The target was the PpiC domain of the foldase protein PrsA from Caldanaerobacter subterraneus subsp. tengcongensis.

Target sequence: FEVMRARHILVADEKTAEDIYQRLMKGEDFAALAKEYSIDTATKDNGGDLGEFPHGVMVPEFEEAAFSLKLGEISKPVKTQYGYHIIKSEG

Starting nanobody, numbered sequentially along the chain: QLQLVESGGGLVQAGGSMRLSCAASGSISGLNMGWHRQAPGKQRELVAAILGGETIYDDSVKGRFTISRDNTKNTVYLQMNSLKVEDTAVYYCARLKGPSPLPDYWGQGTQVTVSS

Predicted complex (target, then binder):
């Protein structure tokens, strides 16, 4: 079975997500931005880490984006019912 | 481990108001918390959530429902105003887990029935 490891930053609005994406593309630290900005209190203090997950576990929009990423790649903002996610593939 | 108990449901006429409560067995400070509902024949859907300091609402309830919490009482509330027949469902309190549709923990649910 295909399994992915990823981390994410979740924010409430698109503009904040876009700003974070641009800062990540300029080389800012993902874990530091997760701690500062993520509203996902379950993961924000651990680098946004979601651990490993197979298909069928995450909401469809998140899963589609996460599994399309190459190792180390960071997604553009992804809209879900929870807000906007920035996703980084860890394997 | 964490137990969630919903209360406050019942029968209400359309246009009425109702407040649901969710008592937690432990601290909810800093946790992602939410209310979901499941109407007959429908999938369970997110109604409202508190994520960090932000509140999120499904479009169908914006302006009518308000989620809040009291960390000193370990209780989450859902104030429901201007109720519609379409709001009829079992309402579940949940601790949310990131982008997963399956929360870490559900309560047993409380029935809300809105009559015309």
């Amino acid at each position: 079975f295909e399994v992915m490891r990823a981390r994410h930053i979740l924010v409430a609005d698109e503009k904040t997500a876009e700003d974070i994406y641009q800062r990540l593309m300029k080389g800012e630290d993902f874990a530091a931005l997760a701690k500062e900005y993520s509203i996902d209190t379950a993961t924000k203090d651990n680098g946004g880490d979601l651990g490993e997950f197979p298909h069928g576990v995450m909401v469809p929009e998140f899963e589609e984006a996460a599994f399309s990423l190459k190792l180390g790649e960071i997604s553009k903002p992804v809209k879900t019912q929870y807000g906007y996610h920035i996703i980084k593939s860890e394997g | 481990q964490l137990q969630l108990v919903e209360s406050g449901g019942g029968l209400v006429q359309a246009g009425g108001s109702m407040r649901l409560s969710c008592a937690a067995s432990g601290s909810i400070s800093g946790l992602n918390m939410g209310w979901h509902r499941q109407a007959p024949g429908k999938q369970r859907e997110l109604v409202a959530a508190i994520l960090g300091g932000e509140t999120i609402y499904d479009d169908s309830v914006k302006g009518r429902f308000t989620i809040s919490r009291d960390n000193t009482k370990n209780t989450v509330y859902l104030q429901m105003n201007s109720l519609k027949v379409e709001d009829t469902a079992v309402y579940y309190c949940a601790r949310l887990k990131g982008p997963s549709p399956l929360p870490d923990y559900w309560g047993q649910g409380t029935q809300v029935t809105v009559s015309s």

Nothing was measured at the bench; all structures and effects on binding are a model's predictions.

The first step made two substitutions in the binder's CDR3, G98P and P103Y, and the modelled interface improved. The starting design could not be placed reliably on the target, whereas P98 now rested against target L10 and Y82. Y103 found no lasting partner. Proline may have stiffened the loop while offering a nonpolar ring to these side chains, but neither substitution was tested alone. Both entered the baseline, the best design so far.

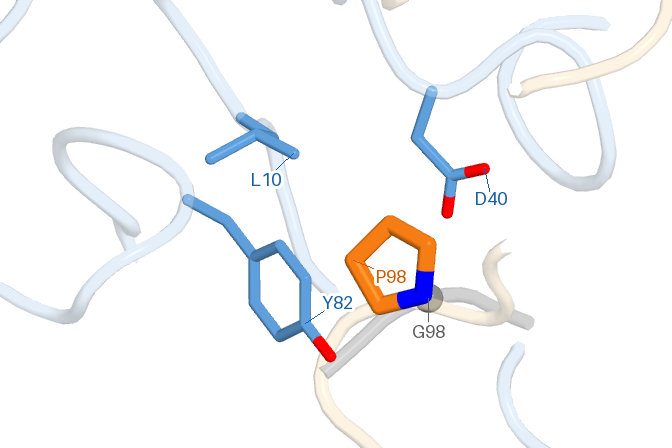
G98P beside target L10, D40 and Y82, with the old side chain in gray, the new one in orange and target residues in blue. Each close-up shows one of several predicted models, with close polar atoms joined by dashes; the discussion ignores those that don't recur across predictions.

Next came N32D in CDR1, E54V in CDR2 and L102S in CDR3, which together strengthened the modelled interaction. N32 had hydrogen-bonded to target D40 and T41. D32 lay against T41 and bonded to both its backbone and its side chain, despite the like charge of nearby D40. V54 kept the glutamate's contact with target I39, although both this position and binder I56 lost target A12. Position 102 had no persistent contact before or after. A closer hold on T41 may have outweighed the repulsion, though the credit could not be divided. All three were kept.

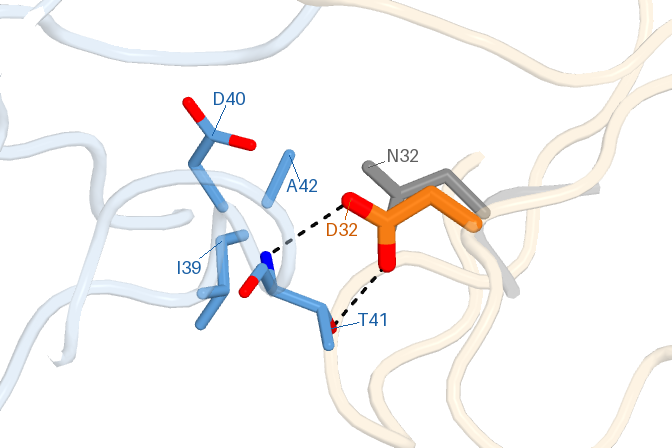
N32D with target I39, D40, T41 and A42.

With S100M in CDR3, the modelled interface was about as good as before. The serine's hydrogen bond to the backbone of target V57 gave way to methionine packing against V57 and M58, while the backbone bond to target Y82 survived. Binder I56, P99 and S102 gained contacts with target A12, H8 and Y82, respectively. The gains apparently only offset the lost bond, and the baseline retained serine.

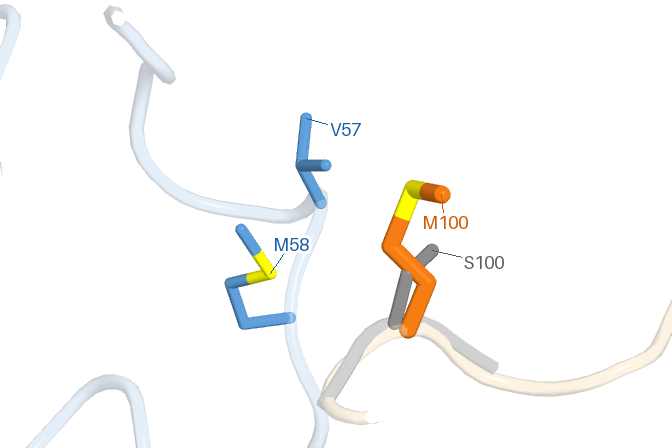
S100M next to target V57 and M58.

The CDR2 substitution T55P made the modelled interaction slightly weaker. Neither residue engaged the target steadily. Elsewhere, binder I56 reached target A12 and P99 reached H8, but binder D32 lost its packing against target T41 and its bond to that residue's backbone. Proline's restricted backbone may have shifted how the neighbouring loops sat. It was not kept.

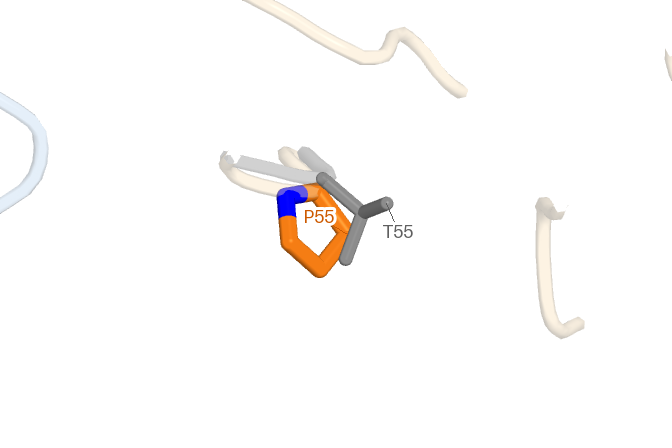
T55P, with no target residue near enough to be drawn.

After P99M in CDR3, the modelled interface deteriorated sharply. P99 had nestled among target L50, M58 and the helix residue F62, with a backbone-to-backbone hydrogen bond to V59. With methionine, the binder no longer had a dependable predicted placement. This hydrophobic patch seemed to suit a compact ring that also fixes the loop's shape better than a long, flexible chain. Proline stayed.

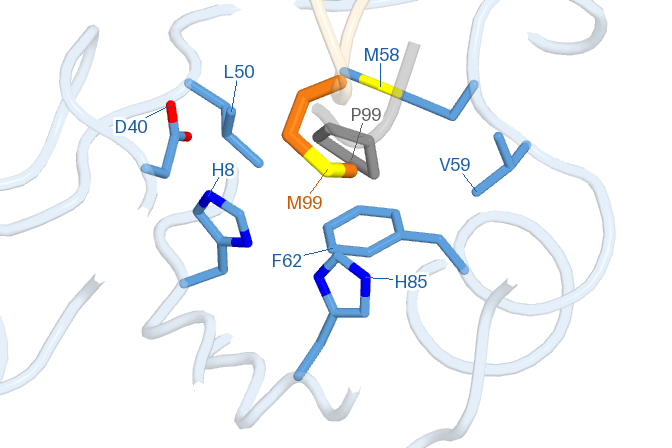
P99M among target H8, D40, L50, M58, V59, F62 and H85.

Pairing P99V with Y103L in CDR3 probably weakened the modelled interaction. Valine preserved the proline's contacts and added target H8, while leucine lost the tyrosine's faint touch on target Q81 and Y82. Binder I56 and P98 gained contacts, but S100 lost its backbone bond to target Y82 and P101 came away from target M58. Valine may have fitted the patch without holding the adjoining loop as proline did, although Y103L could also have contributed. The baseline was unchanged.

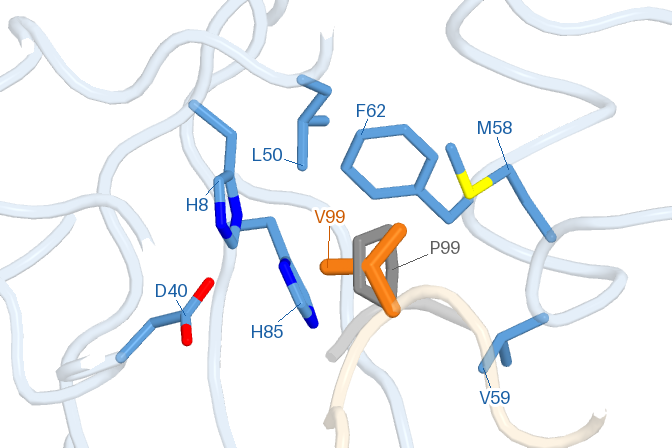
P99V surrounded by target H8, D40, L50, M58, V59, F62 and H85.

The following step, K97R in CDR3, improved the modelled interface. Lysine had made no consistent contact, whereas arginine just grazed target A42, and binder I56 regained target A12. Arginine keeps the positive charge but ends in a broad, flat group that may lie more readily against a surface. These small contact changes explained the gain only in part. R97 joined the baseline.

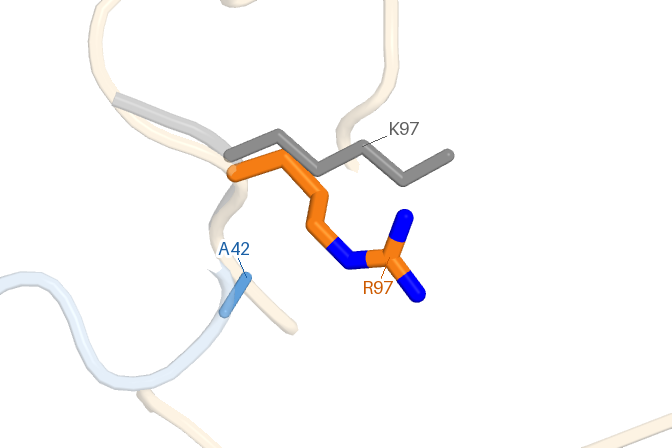
K97R near target A42.

When D104N was introduced in CDR3, the modelled interaction got stronger. Neither aspartate nor asparagine held on to the target, but binder R97 now settled fully against target A42. Removing a negative charge at almost constant size may have freed the arginine or adjusted the loop, an indirect way for a residue to influence an interface. The substitution was carried forward.

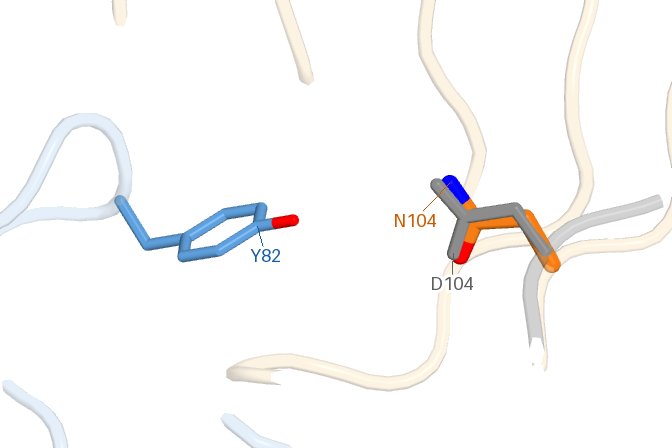
D104N with target Y82.

P99M and S102M were then combined in CDR3, and the modelled interface became far worse. M99 touched target H8, L50, F62 and H85, but lacked the proline's contacts with M58 and Y82 and its backbone bond to V59. M102 leaned on target V57, where serine had only brushed G56 and V57. Binder R97 also lost target A42, P98 lost L10, and S100 lost its bond to V57. Since P99M had been damaging alone, it was the likelier cause of this loosening along the loop. Neither was retained.

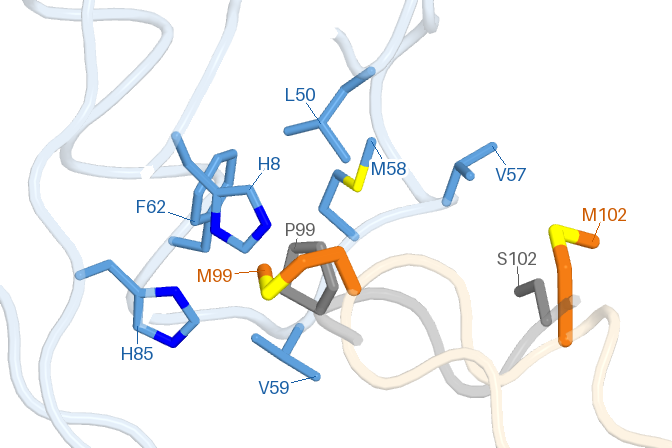
P99M and S102M with target H8, L50, V57, M58, V59, F62 and H85.

T55A in CDR2 brought a slight improvement in the modelled interface. Alanine, like threonine, made no sustained contact, so the contacts did not explain the result. Taken with T55P, it suggested that this position responded mildly to local backbone preferences. A55 became part of the baseline.

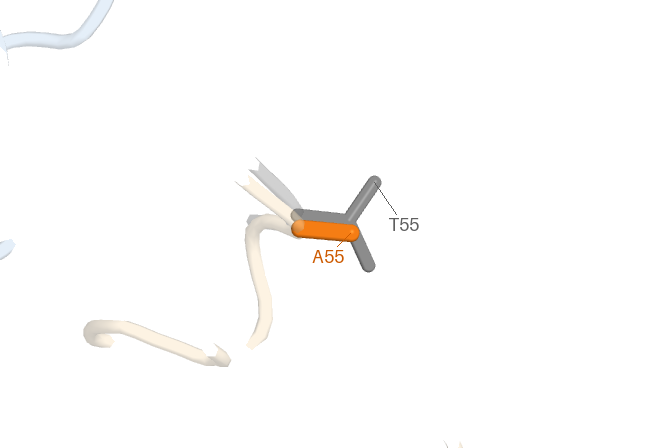
T55A, with no target residue within drawing distance.

On making G52D in CDR2, the modelled interaction grew much weaker. The glycine's backbone had hydrogen-bonded to the backbone of target I39 and to T41, and the variant could not be positioned with any certainty. Such a close approach between main chains probably left little room for a side chain, and an added negative charge near target D40 may have compounded the problem. Glycine was kept.

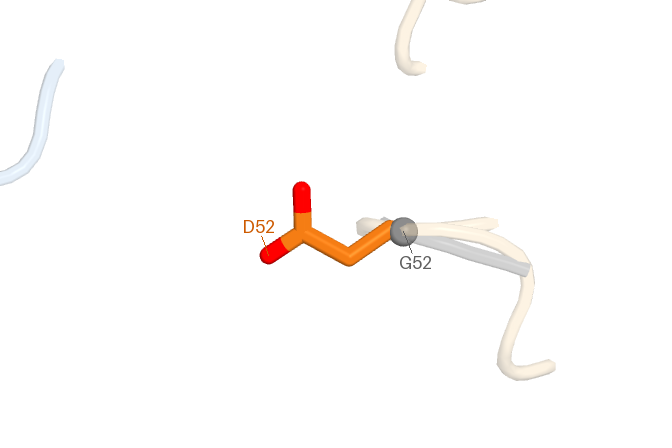
G52D, with the old binder laid onto the new pose and no target residue close enough to be drawn.

The next step joined D32H in CDR1 with Y103M in CDR3, and the modelled interface deteriorated greatly. Histidine bonded to target D40 and lay against D40 and T41, removing the like-charge pairing but giving up the hydrogen bonds to T41. Methionine lost the contact that Y103 had by then formed with target V57. Binder G52, R97 and P98 lost links to target T41, A42 and L10, respectively, although P99 and P101 gained some packing. The bonds to T41 may have mattered more than the repulsion, but the two substitutions could not be judged separately. Both were set aside.

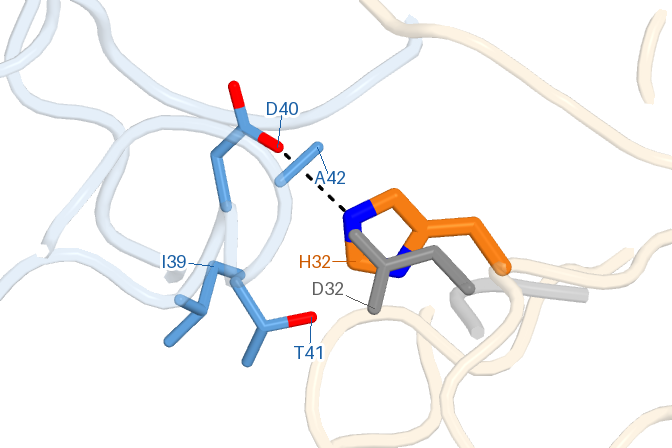
D32H beside target I39, D40, T41 and A42.

S100V in CDR3 left the modelled interaction far weaker. Serine had bonded to the backbone of target V57 and sat against V57 and M58; with valine, no trustworthy arrangement of the complex emerged. Loss of the hydroxyl was unlikely to be the whole reason, since methionine had been tolerated in an earlier baseline. Valine branches right next to the backbone and may have crowded the loop. S100 remained.

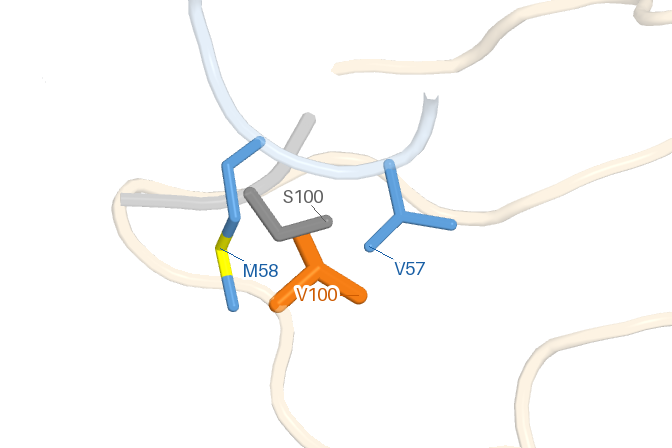
S100V alongside target V57 and M58.

With L51I in CDR2, the modelled interface deteriorated. Isoleucine met target I39 and Y82 just as leucine had, and binder P99 gained target H8. However, binder D32 lost its packing against target T41, G52 lost its bond to T41, and R97 left target A42. Moving the side chain's branch point apparently disturbed other contacts even though the residue kept its own partners. The baseline kept leucine.

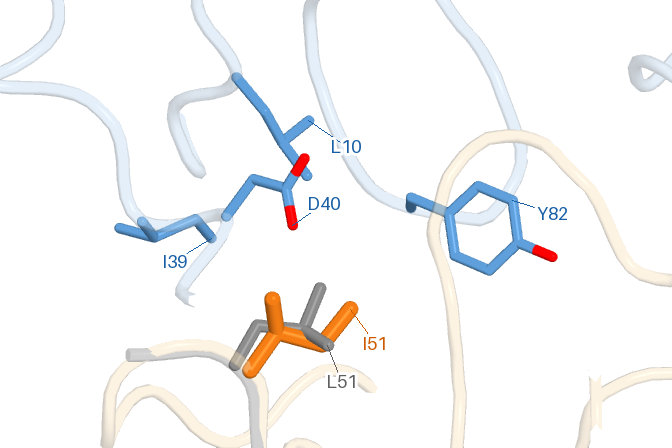
L51I with target L10, I39, D40 and Y82.

The CDR1 substitution D32Y weakened the modelled interaction severely. Aspartate had gripped both the backbone and the side chain of target T41, whereas the tyrosine variant had no reliable binding position. A large aromatic ring probably could neither fit against this target loop nor reproduce those short-range bonds, a reading consistent with the histidine variant. D32 stayed in place.

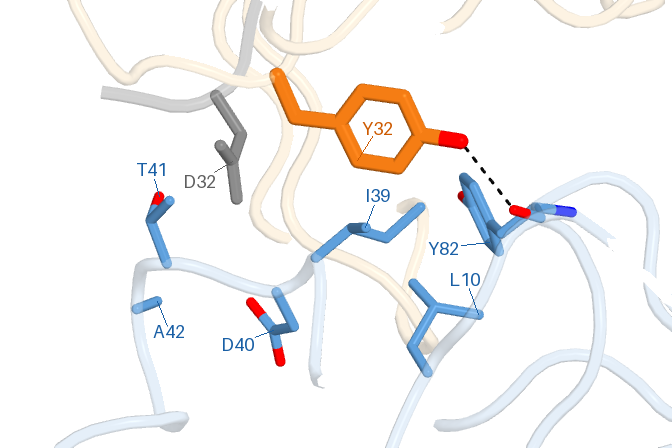
D32Y among target L10, I39, D40, T41, A42 and Y82.

Another step combined V54E in CDR2 with S100F and Y103G in CDR3, and the modelled interaction got weaker. E54 still touched target I39. F100 lay against target V57 and M58 and made a backbone bond to Y82, but lacked the serine's bond to V57, and G103 lost the tyrosine's contact with V57. Binder L96, P99 and P101 picked up packing, while G52 lost its bond to target T41, R97 lost A42 and P99 lost Y82. The new nonpolar contacts seemingly did not repay these losses, though no single substitution could be blamed. None was adopted.

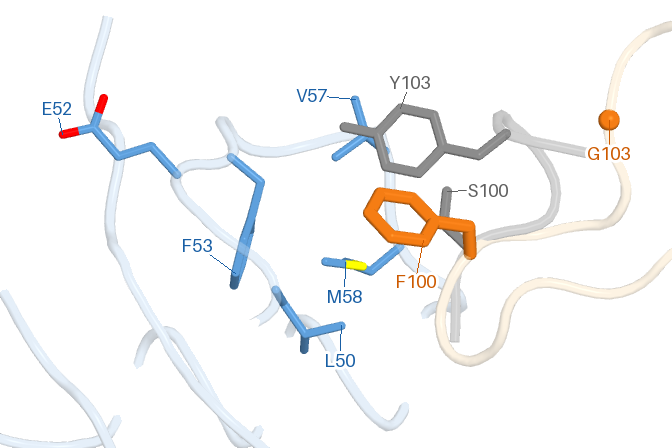
S100F and Y103G with target L50, E52, F53, V57 and M58.

The best design overall was the baseline reached with T55A, which carried N32D, E54V, T55A, K97R, G98P, L102S, P103Y and D104N. Its modelled interface was far better than that of the start and was predicted with confidence.

Final sequence: QLQLVESGGGLVQAGGSMRLSCAASGSISGLDMGWHRQAPGKQRELVAAILGGVAIYDDSVKGRFTISRDNTKNTVYLQMNSLKVEDTAVYYCARLRPPSPSYNYWGQGTQVTVSS

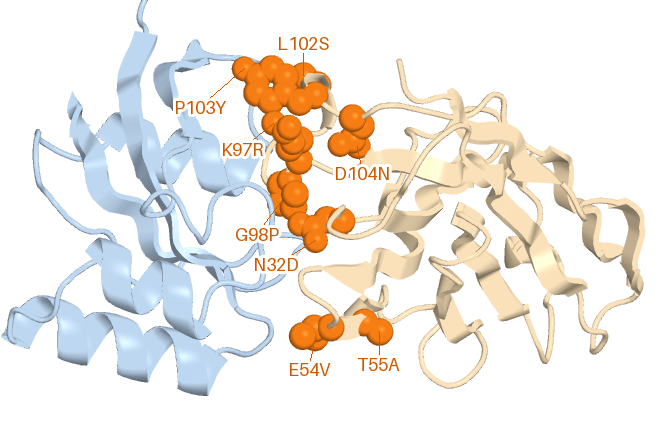
The whole final complex, with the target in pale blue, the binder in pale orange and the side chains that differ from the start as orange spheres.

The predictions favored a binder that held two regions of this target. At the target loop from I39 to A42, they favored a short hydrogen-bonding side chain at binder position 32, with aspartate engaging T41, and glycine at 52 for a close backbone approach. Binder L51 and V54 covered target I39, and arginine at 97 reached A42. Away from direct contact, neutral asparagine was preferred at 104 and, slightly, alanine at 55.

On the target's hydrophobic surface, the favored CDR3 placed P98 against L10 and Y82, and P99 against L50, M58, F62, Y82 and H85 with its backbone bonded to V59. Binder P101 also met target V59, serines at 100 and 102 bonded to the backbone of V57, and Y103 lay against that same residue. The binder's framework L46 rested on target Q81 and Y82.

The predictions argued against bulky rings at binder position 32, aspartate at 52, replacing the proline at 99, and branching next to the backbone at 51 or 100. Overall, they favored compact side chains that preserved the hydrogen bonds to the target's loops over larger ones that merely added nonpolar contact.